Antibody mutations against a bacterial HTH merR-type domain-containing protein

The target was a bacterial HTH merR-type domain-containing protein: MKIDLENSNRLYYSIKEVATHFGVNESLLRFWETEFNIINPRKTDGGARQYTKKNIEDIAVVYHLVKEKGLTLEGARQTLKQRKDEETRKVQVIQKLEQIKKELEDLEREFDSSFD

The starting antibody Fv, numbered sequentially along each chain, was: VH: EVQLQQSGAELVKAGASVKLSCPASGLDFANYNMHWVKQRPEQGLEWIGRIFPSFRSTKFDPKFQGKATITADTSSNTAYLQLSSLTSEDTAVYYCARDDDEGNYYWGQGTTLTVSS VL: DIQMTQSSSSFSVSLGDRVTITCKATEDIDNELAWYQQKPGSAPRLLISGASTLQTGVPSRFSGSGSGKDYTLSITSLQTEDVATYYCQQDKGGTLTFGGGTKLEIK

Here is the predicted structure of the unmutated complex.
Amino acid sequence: MKIDLENSNRLYYSIKEVATHFGVNESLLRFWETEFNIINPRKTDGGARQYTKKNIEDIAVVYHLVKEKGLTLEGARQTLKQRKDEETRKVQVIQKLEQIKKELEDLEREFDSSFD
Amino acid sequence: EVQLQQSGAELVKAGASVKLSCPASGLDFANYNMHWVKQRPEQGLEWIGRIFPSFRSTKFDPKFQGKATITADTSSNTAYLQLSSLTSEDTAVYYCARDDDEGNYYWGQGTTLTVSS
Amino acid sequence: DIQMTQSSSSFSVSLGDRVTITCKATEDIDNELAWYQQKPGSAPRLLISGASTLQTGVPSRFSGSGSGKDYTLSITSLQTEDVATYYCQQDKGGTLTFGGGTKLEIK
Repeated sequence: MKIDLENSNRLYYSIKEVATHFGVNESLLRFWETEFNIINPRKTDGGARQYTKKNIEDIAVVYHLVKEKGLTLEGARQTLKQRKDEETRKVQVIQKLEQIKKELEDLEREFDSSFD
Repeated sequence: EVQLQQSGAELVKAGASVKLSCPASGLDFANYNMHWVKQRPEQGLEWIGRIFPSFRSTKFDPKFQGKATITADTSSNTAYLQLSSLTSEDTAVYYCARDDDEGNYYWGQGTTLTVSS
Repeated sequence: DIQMTQSSSSFSVSLGDRVTITCKATEDIDNELAWYQQKPGSAPRLLISGASTLQTGVPSRFSGSGSGKDYTLSITSLQTEDVATYYCQQDKGGTLTFGGGTKLEIK
């Protein structure tokens, strides 16, 4: 289930919700936390991670660099260090456009199933 | 279910190298950490290092850098620990351990390595 | 580079005793701490994760507590099957560090 960051009033998300949002395992999110300084969610007294919208946006940048652009971990770290603000804005714009595209595809699919 | 079936006991001469294996059964071997842990006779547990197989990303305790190499083969779902320039200090039981989504660990049964002179 | 120190290497105990084992980290580990039981010839068995979460199949006489740098494993009403060596382990930052272990012995 994708998280709607633009329209959510929620302060915190669980690791399971974030993993589902990106279509990845929770173990991968924990691994990226150890590999990328920008990913630093808060933890409850029991050790459960609490992800903010900012945390999810930072993970989205890492996801883009590693999964979509295919950079190595070190390549992604270098890009983040040198081009942080520019890459963050680019990913945010792309995610917004993908959300809009998906909403249009869902509407189109609903119309298609109505004519079947 | 996750099961780790470590290779059998090894007897190896000092100065040689050895490669221990940890075949894993279960889903998604590539996206979970695999750790290696050493335990000398009547001694405590020492973390050697870990690998995240899909990225081939390793990390080691400084004491084992230069001694240990950790690799993984995602086609056979097997992690490996190679130890070089063996000495009597390397005589130990070696465990592999895999994390899960809950932050728990599944342990293999251990492989006994004996280094003879 | 987080180090874990267990306060005692061994305890002489009697059946039915309340036993408390402490573990201290050199840095705040945010409750990313586990407790293990190990008997001779066997791999470690996970008892407690997240400092206080009791694992399935572990008797309720075991409990974990603590925060920050200081953590405790408690065993109430010690049983014969509890004679073992106990280890704490931290996993903050993707590295594992173990305490030196505490061996329980029946006097």

All structures and binding outcomes here were predicted by computation, and none came from an assay.

The first mutant combined heavy-chain Y32N and D100E with light-chain N31R. Heavy-chain Tyr32 had rested against target Ser27 and Asp100 had grazed target Arg30, while light-chain Asn31 hydrogen-bonded to the backbone of target Asp45. The variant showed about the same predicted binding and was not kept. Light-chain Arg31 preserved the backbone bond, and heavy-chain Asn32 gained a hydrogen bond to target Ser27, perhaps offsetting contacts lost by heavy-chain Asp101.

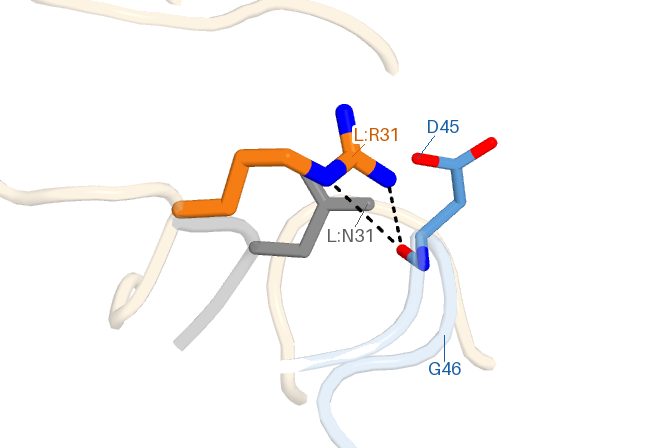
Light-chain N31R beside target Asp45 and Gly46, with the old side chain gray, the new one orange and target residues blue. Only one of the repeated predictions is pictured each time, with dashes for its possible hydrogen bonds; the text goes by what most predictions agree on, which may be fewer bonds.

Next came heavy-chain S57A with light-chain N31D and E32A. Ser57 had lain against target Phe31, Asn31 had bonded to target Asp45, and Glu32 had formed salt bridges with target Lys43 and Arg49. Compared with the running best, predicted affinity fell sharply. No reliable structure emerged, but removing the carboxylate between two positive side chains plausibly contributed.

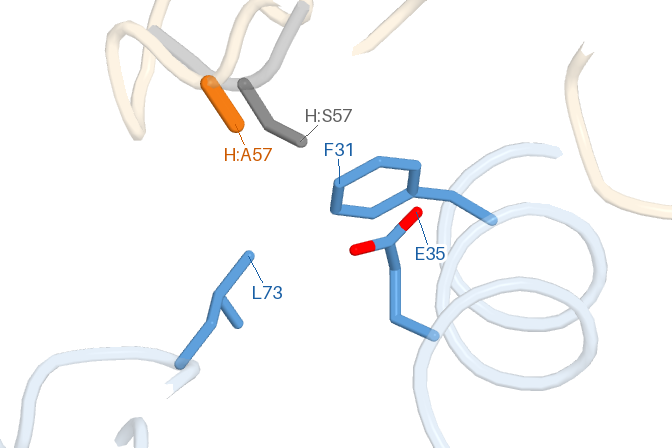
Heavy-chain S57A with target Phe31, Glu35 and Leu73.

Heavy-chain F52I replaced a ring that had packed against target Leu28 and Phe31. For the modelled complex, this was a strongly affinity-reducing change. The new contacts were uncertain. Since isoleucine is also hydrophobic, the size and flat shape of the ring probably mattered.

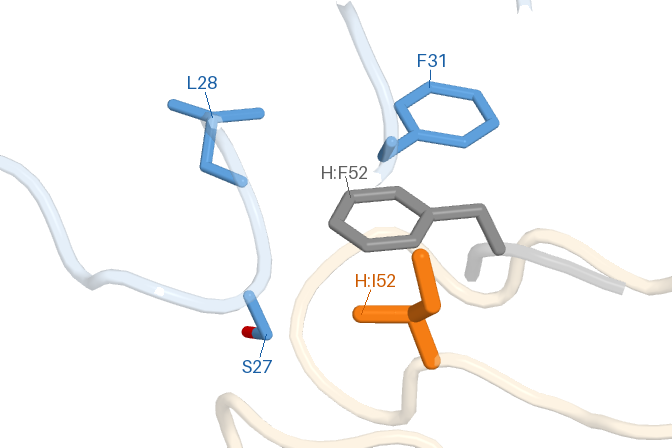
Heavy-chain F52I with target Ser27, Leu28 and Phe31.

Heavy-chain E102W altered a glutamate that had only brushed target Arg30. The prediction flagged a loss of affinity. The complex could not be placed confidently, and so faint an original contact did not explain the result.

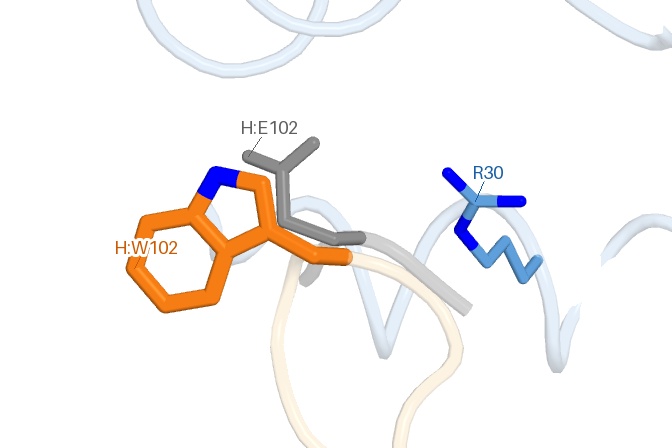
Heavy-chain E102W with target Arg30.

Heavy-chain Y32Q and R50M were joined by light-chain G93Q. Tyr32 had touched target Ser27, Arg50 had made a salt bridge with target Glu35, and Gly93 had skimmed target Thr34. The prediction classed this mutant as strongly affinity-reducing. Its geometry was unresolved. Methionine cannot form a salt bridge, which offered one explanation, although the other mutations may have shared the blame.

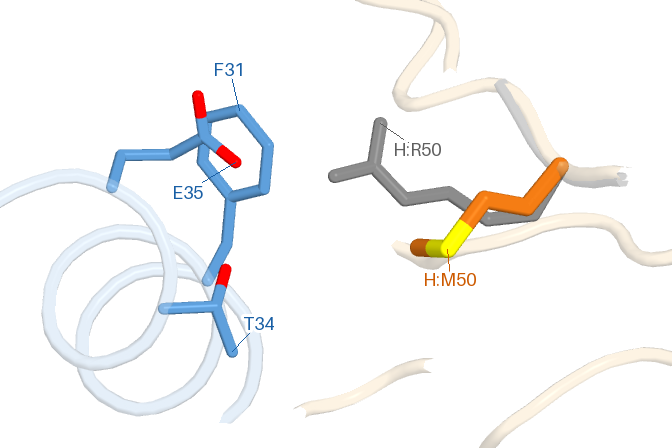
Heavy-chain R50M, overlaid on the earlier pose, with target Phe31, Thr34 and Glu35.

Light-chain N31D and E32A returned with heavy-chain D28S. Asp28 had hydrogen-bonded to target Asn25, while the light-chain pair had engaged target Lys43, Asp45 and Arg49. The variant showed greatly reduced predicted binding and gave no dependable structure. Two large losses now shared the light-chain pair, casting suspicion on it without isolating it.

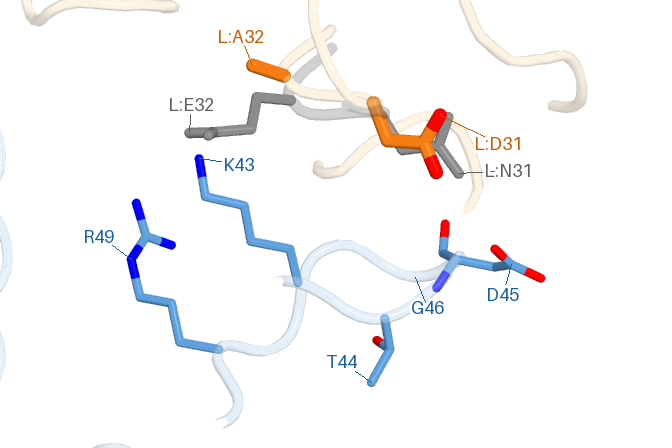
Light-chain E32A and N31D, overlaid on the earlier pose, with target Lys43, Asp45 and Arg49.

Heavy-chain N31G changed a residue whose backbone had hydrogen-bonded to target Ser27. Relative to the running best, the binder suffered a large loss of computed affinity. Its contacts could not be assigned. Glycine retains the backbone groups, so the cost may have come from a more flexible loop.

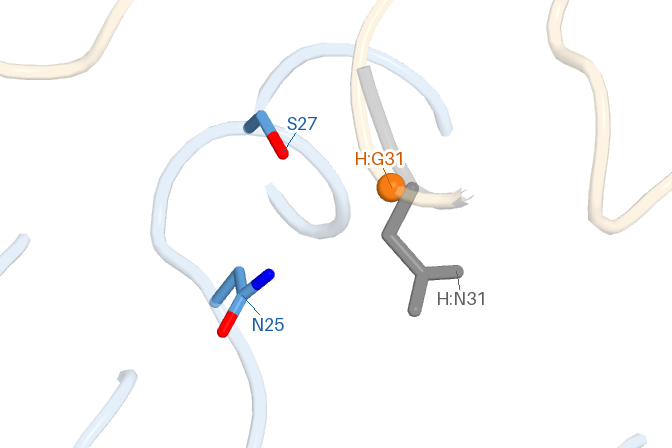
Heavy-chain N31G, overlaid on the earlier pose, with target Asn25 and Ser27.

Heavy-chain R50K, F55W and S57D all lay in CDR-H2. Phe55 had nestled among target Leu28, Phe31, Trp32, Val66 and Leu73, with Arg50 at target Glu35 and Ser57 at target Phe31. Together they were predicted to be strongly affinity-reducing. No trustworthy pose resulted. Tryptophan may have crowded the hydrophobic patch, or aspartate may have brought charge too close to it.

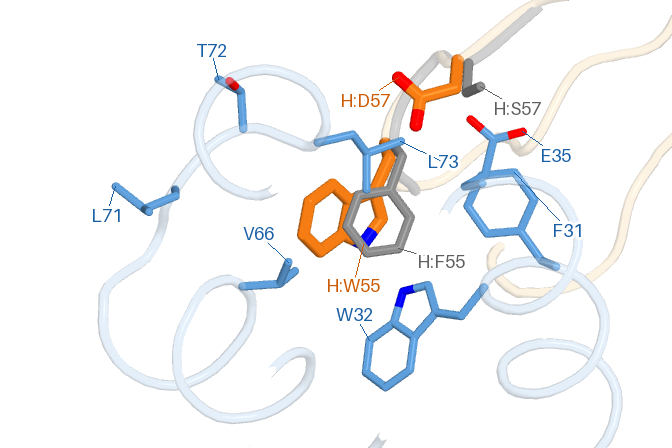
Heavy-chain F55W and S57D, overlaid on the earlier pose, with target Phe31, Trp32, Glu35, Val66 and Leu73.

Light-chain E32A alone removed the partner of target Lys43 and Arg49. It was flagged for a predicted affinity loss. Although the pose was uncertain, this suggested that the salt bridges mattered. The loss was smaller than in the triple mutants containing E32A, so their other mutations probably added harm.

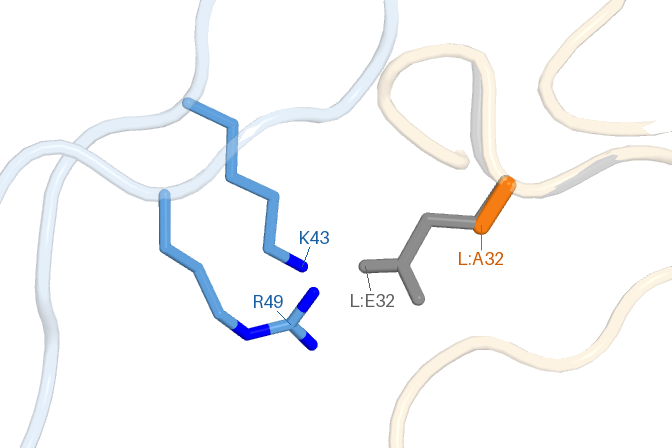
Light-chain E32A, overlaid on the earlier pose, with target Lys43 and Arg49.

Light-chain G94Q added a side chain where CDR-L3 had just reached target Thr34. Computation classed the mutant as affinity-reducing. No clear contacts emerged to explain this, though the loop may have needed glycine's small size or backbone freedom.

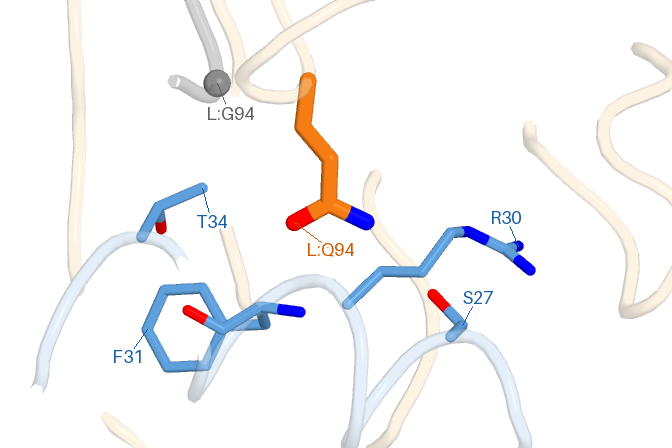
Light-chain G94Q with target Ser27, Arg30, Phe31 and Thr34.

Heavy-chain R50K, F52M and F55P changed the partner of target Glu35 and both rings covering target Leu28 and Phe31. The variant showed much weaker predicted binding, with no settled pose. Lost aromatic packing was a likely cause, and proline may also have distorted the loop.

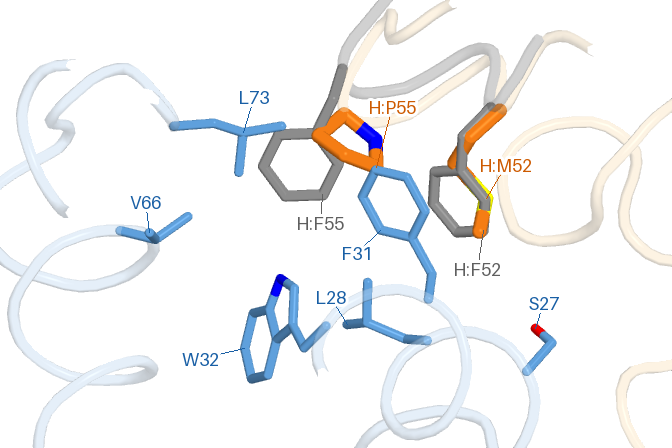
Heavy-chain F55P and F52M, overlaid on the earlier pose, with target Leu28, Phe31, Trp32, Val66 and Leu73.

Light-chain N31S shortened the residue that had hydrogen-bonded to the backbone of target Asp45. Compared with the running best, still the starting design, it gained predicted affinity and was carried forward. Ser31 kept that bond and also packed against target Gly46, suggesting that a smaller polar group fitted this loop more closely. Elsewhere, heavy-chain Asp99 gained a hydrogen bond to target Ser27, and light-chain Glu32 no longer sat near the like charge of target Glu33.

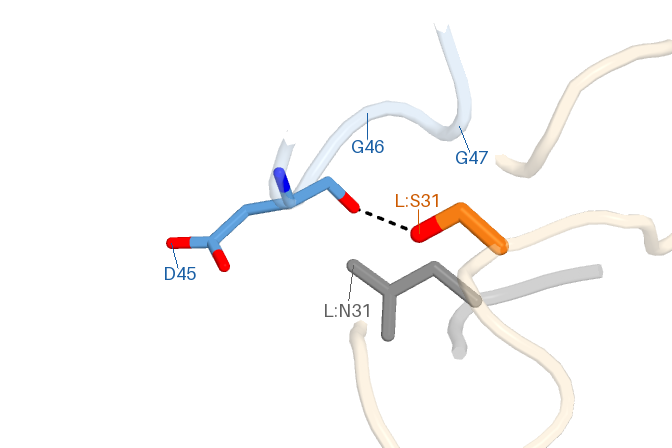
Light-chain N31S with target Asp45, Gly46 and Gly47.

Heavy-chain N31D and D100R were then added with light-chain G50I. In the running best, Asn31 had only grazed target Asn25, Ser27 and Leu28, the Asp100 backbone had bonded to target Arg30, and Gly50 had brushed target Gly46. For the modelled complex, the combination was affinity-enhancing, and it became the running best. Asp31 made a salt bridge with target Lys67 and a backbone hydrogen bond to target Asn25. Arg100 packed against target Arg30 despite their like charges, while Ile50 stayed peripheral. Heavy-chain Asp99 and Glu102 gained salt bridges with target Arg30 and Lys16, respectively. The new charge pairs may have outweighed hydrogen bonds lost by heavy-chain Asp28 and Asp101.

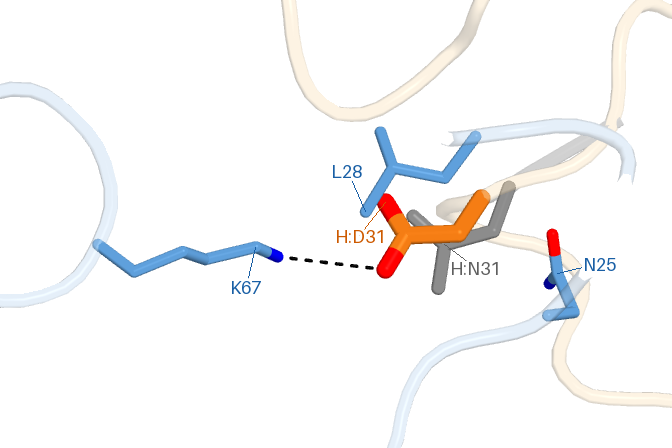
Heavy-chain N31D with target Asn25, Leu28 and Lys67.

Another mutant combined heavy-chain S57A with light-chain D30S and K92Y. Ser57 had touched target Phe31, Asp30 had formed a salt bridge with target Lys43, and Lys92 had lacked a steady partner. The prediction flagged a large affinity loss. Ala57 kept its packing, but Ser30 and Tyr92 only skimmed target Lys43, and the salt bridges of heavy-chain Asp99 and Glu102 vanished. The combined loss of charge pairs may have been responsible.

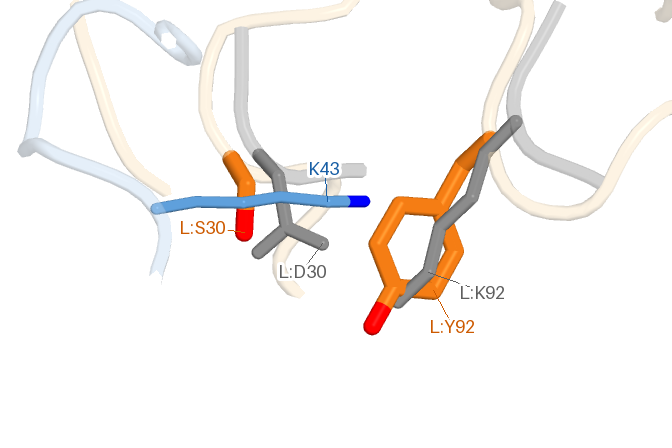
Light-chain D30S and K92Y with target Lys43.

Heavy-chain N33E and E102D came with the light-chain reversion S31N. Asn33 had grazed target Ser27 and Phe31, Glu102 had engaged target Lys16 and Glu26, and Ser31 had met target Asp45 and Gly46. The mutant's computed classification was affinity-reducing. Glu33 gained nothing, the shorter Asp102 had no steady contact, and light-chain Asn31 lost the packing on target Gly46. Either lost contact could have contributed.

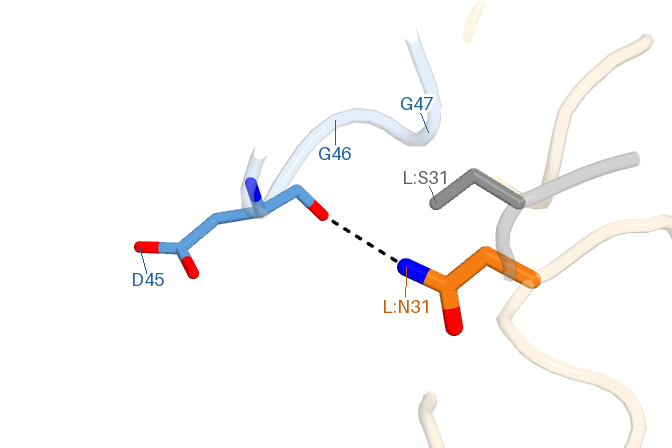
Light-chain S31N with target Asp45, Gly46 and Gly47.

Heavy-chain N33F was combined with light-chain D30S and I50G. Asn33 had lightly touched target Ser27 and Phe31, Asp30 had paired with target Lys43, and Ile50 had brushed target Gly46. The variant showed improved predicted binding and was kept. Phe33 packed against target Phe31, plausibly extending the aromatic cluster. Ser30 lost the salt bridge but still lay against target Lys43 and made a backbone-to-backbone hydrogen bond with target Gly47. Gly50 remained marginal, and heavy-chain Arg100 lost its contacts with target Arg30. D30S had thus appeared in both a loss and a gain, leaving its own effect unknown.

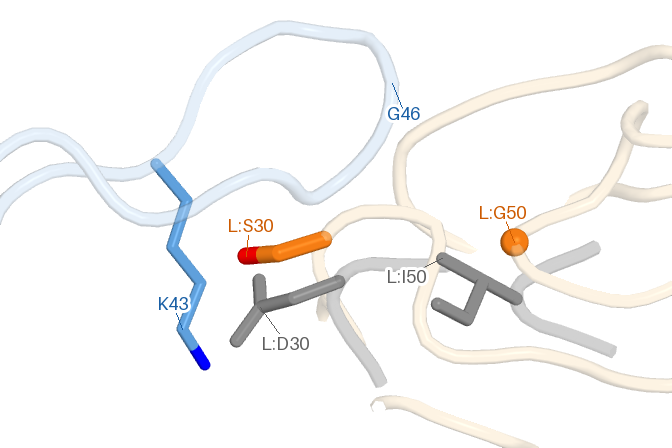
Light-chain D30S and I50G with target Lys43 and Gly46.

This mutant was the overall best, predicted to bind far better than the start. It carried heavy-chain N31D, N33F and D100R with light-chain D30S and N31S: VH: EVQLQQSGAELVKAGASVKLSCPASGLDFADYFMHWVKQRPEQGLEWIGRIFPSFRSTKFDPKFQGKATITADTSSNTAYLQLSSLTSEDTAVYYCARDRDEGNYYWGQGTTLTVSS VL: DIQMTQSSSSFSVSLGDRVTITCKATEDISSELAWYQQKPGSAPRLLISGASTLQTGVPSRFSGSGSGKDYTLSITSLQTEDVATYYCQQDKGGTLTFGGGTKLEIK

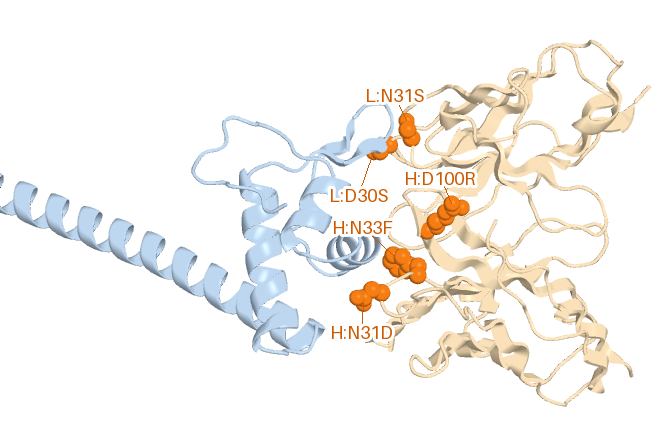
The final complex, with the target pale blue, the binder pale orange and side chains that differ from the start as orange spheres.

The predictions favored an aromatic center, with heavy-chain Phe33, Phe52 and Phe55 around target Phe31, and Phe55 also reaching target Leu28, Val66 and Leu73. Of these rings, only Phe52 was tested alone. Around them, the favored designs set acidic side chains against positive ones: light-chain Glu32 against target Lys43 and Arg49, heavy-chain Asp31 against target Lys67, and heavy-chain Asp99 against target Arg30. The target loop from Asp45 to Gly47 suited small polar residues, most clearly serine at light-chain position 31.

The predictions argued against isoleucine at heavy-chain position 52, glycine at heavy-chain 31, tryptophan at heavy-chain 102, glutamine at light-chain 94 and loss of the carboxylate at light-chain 32. Mutants replacing heavy-chain Arg50, Phe55 or Ser57 also fared badly, though always in combination with other mutations.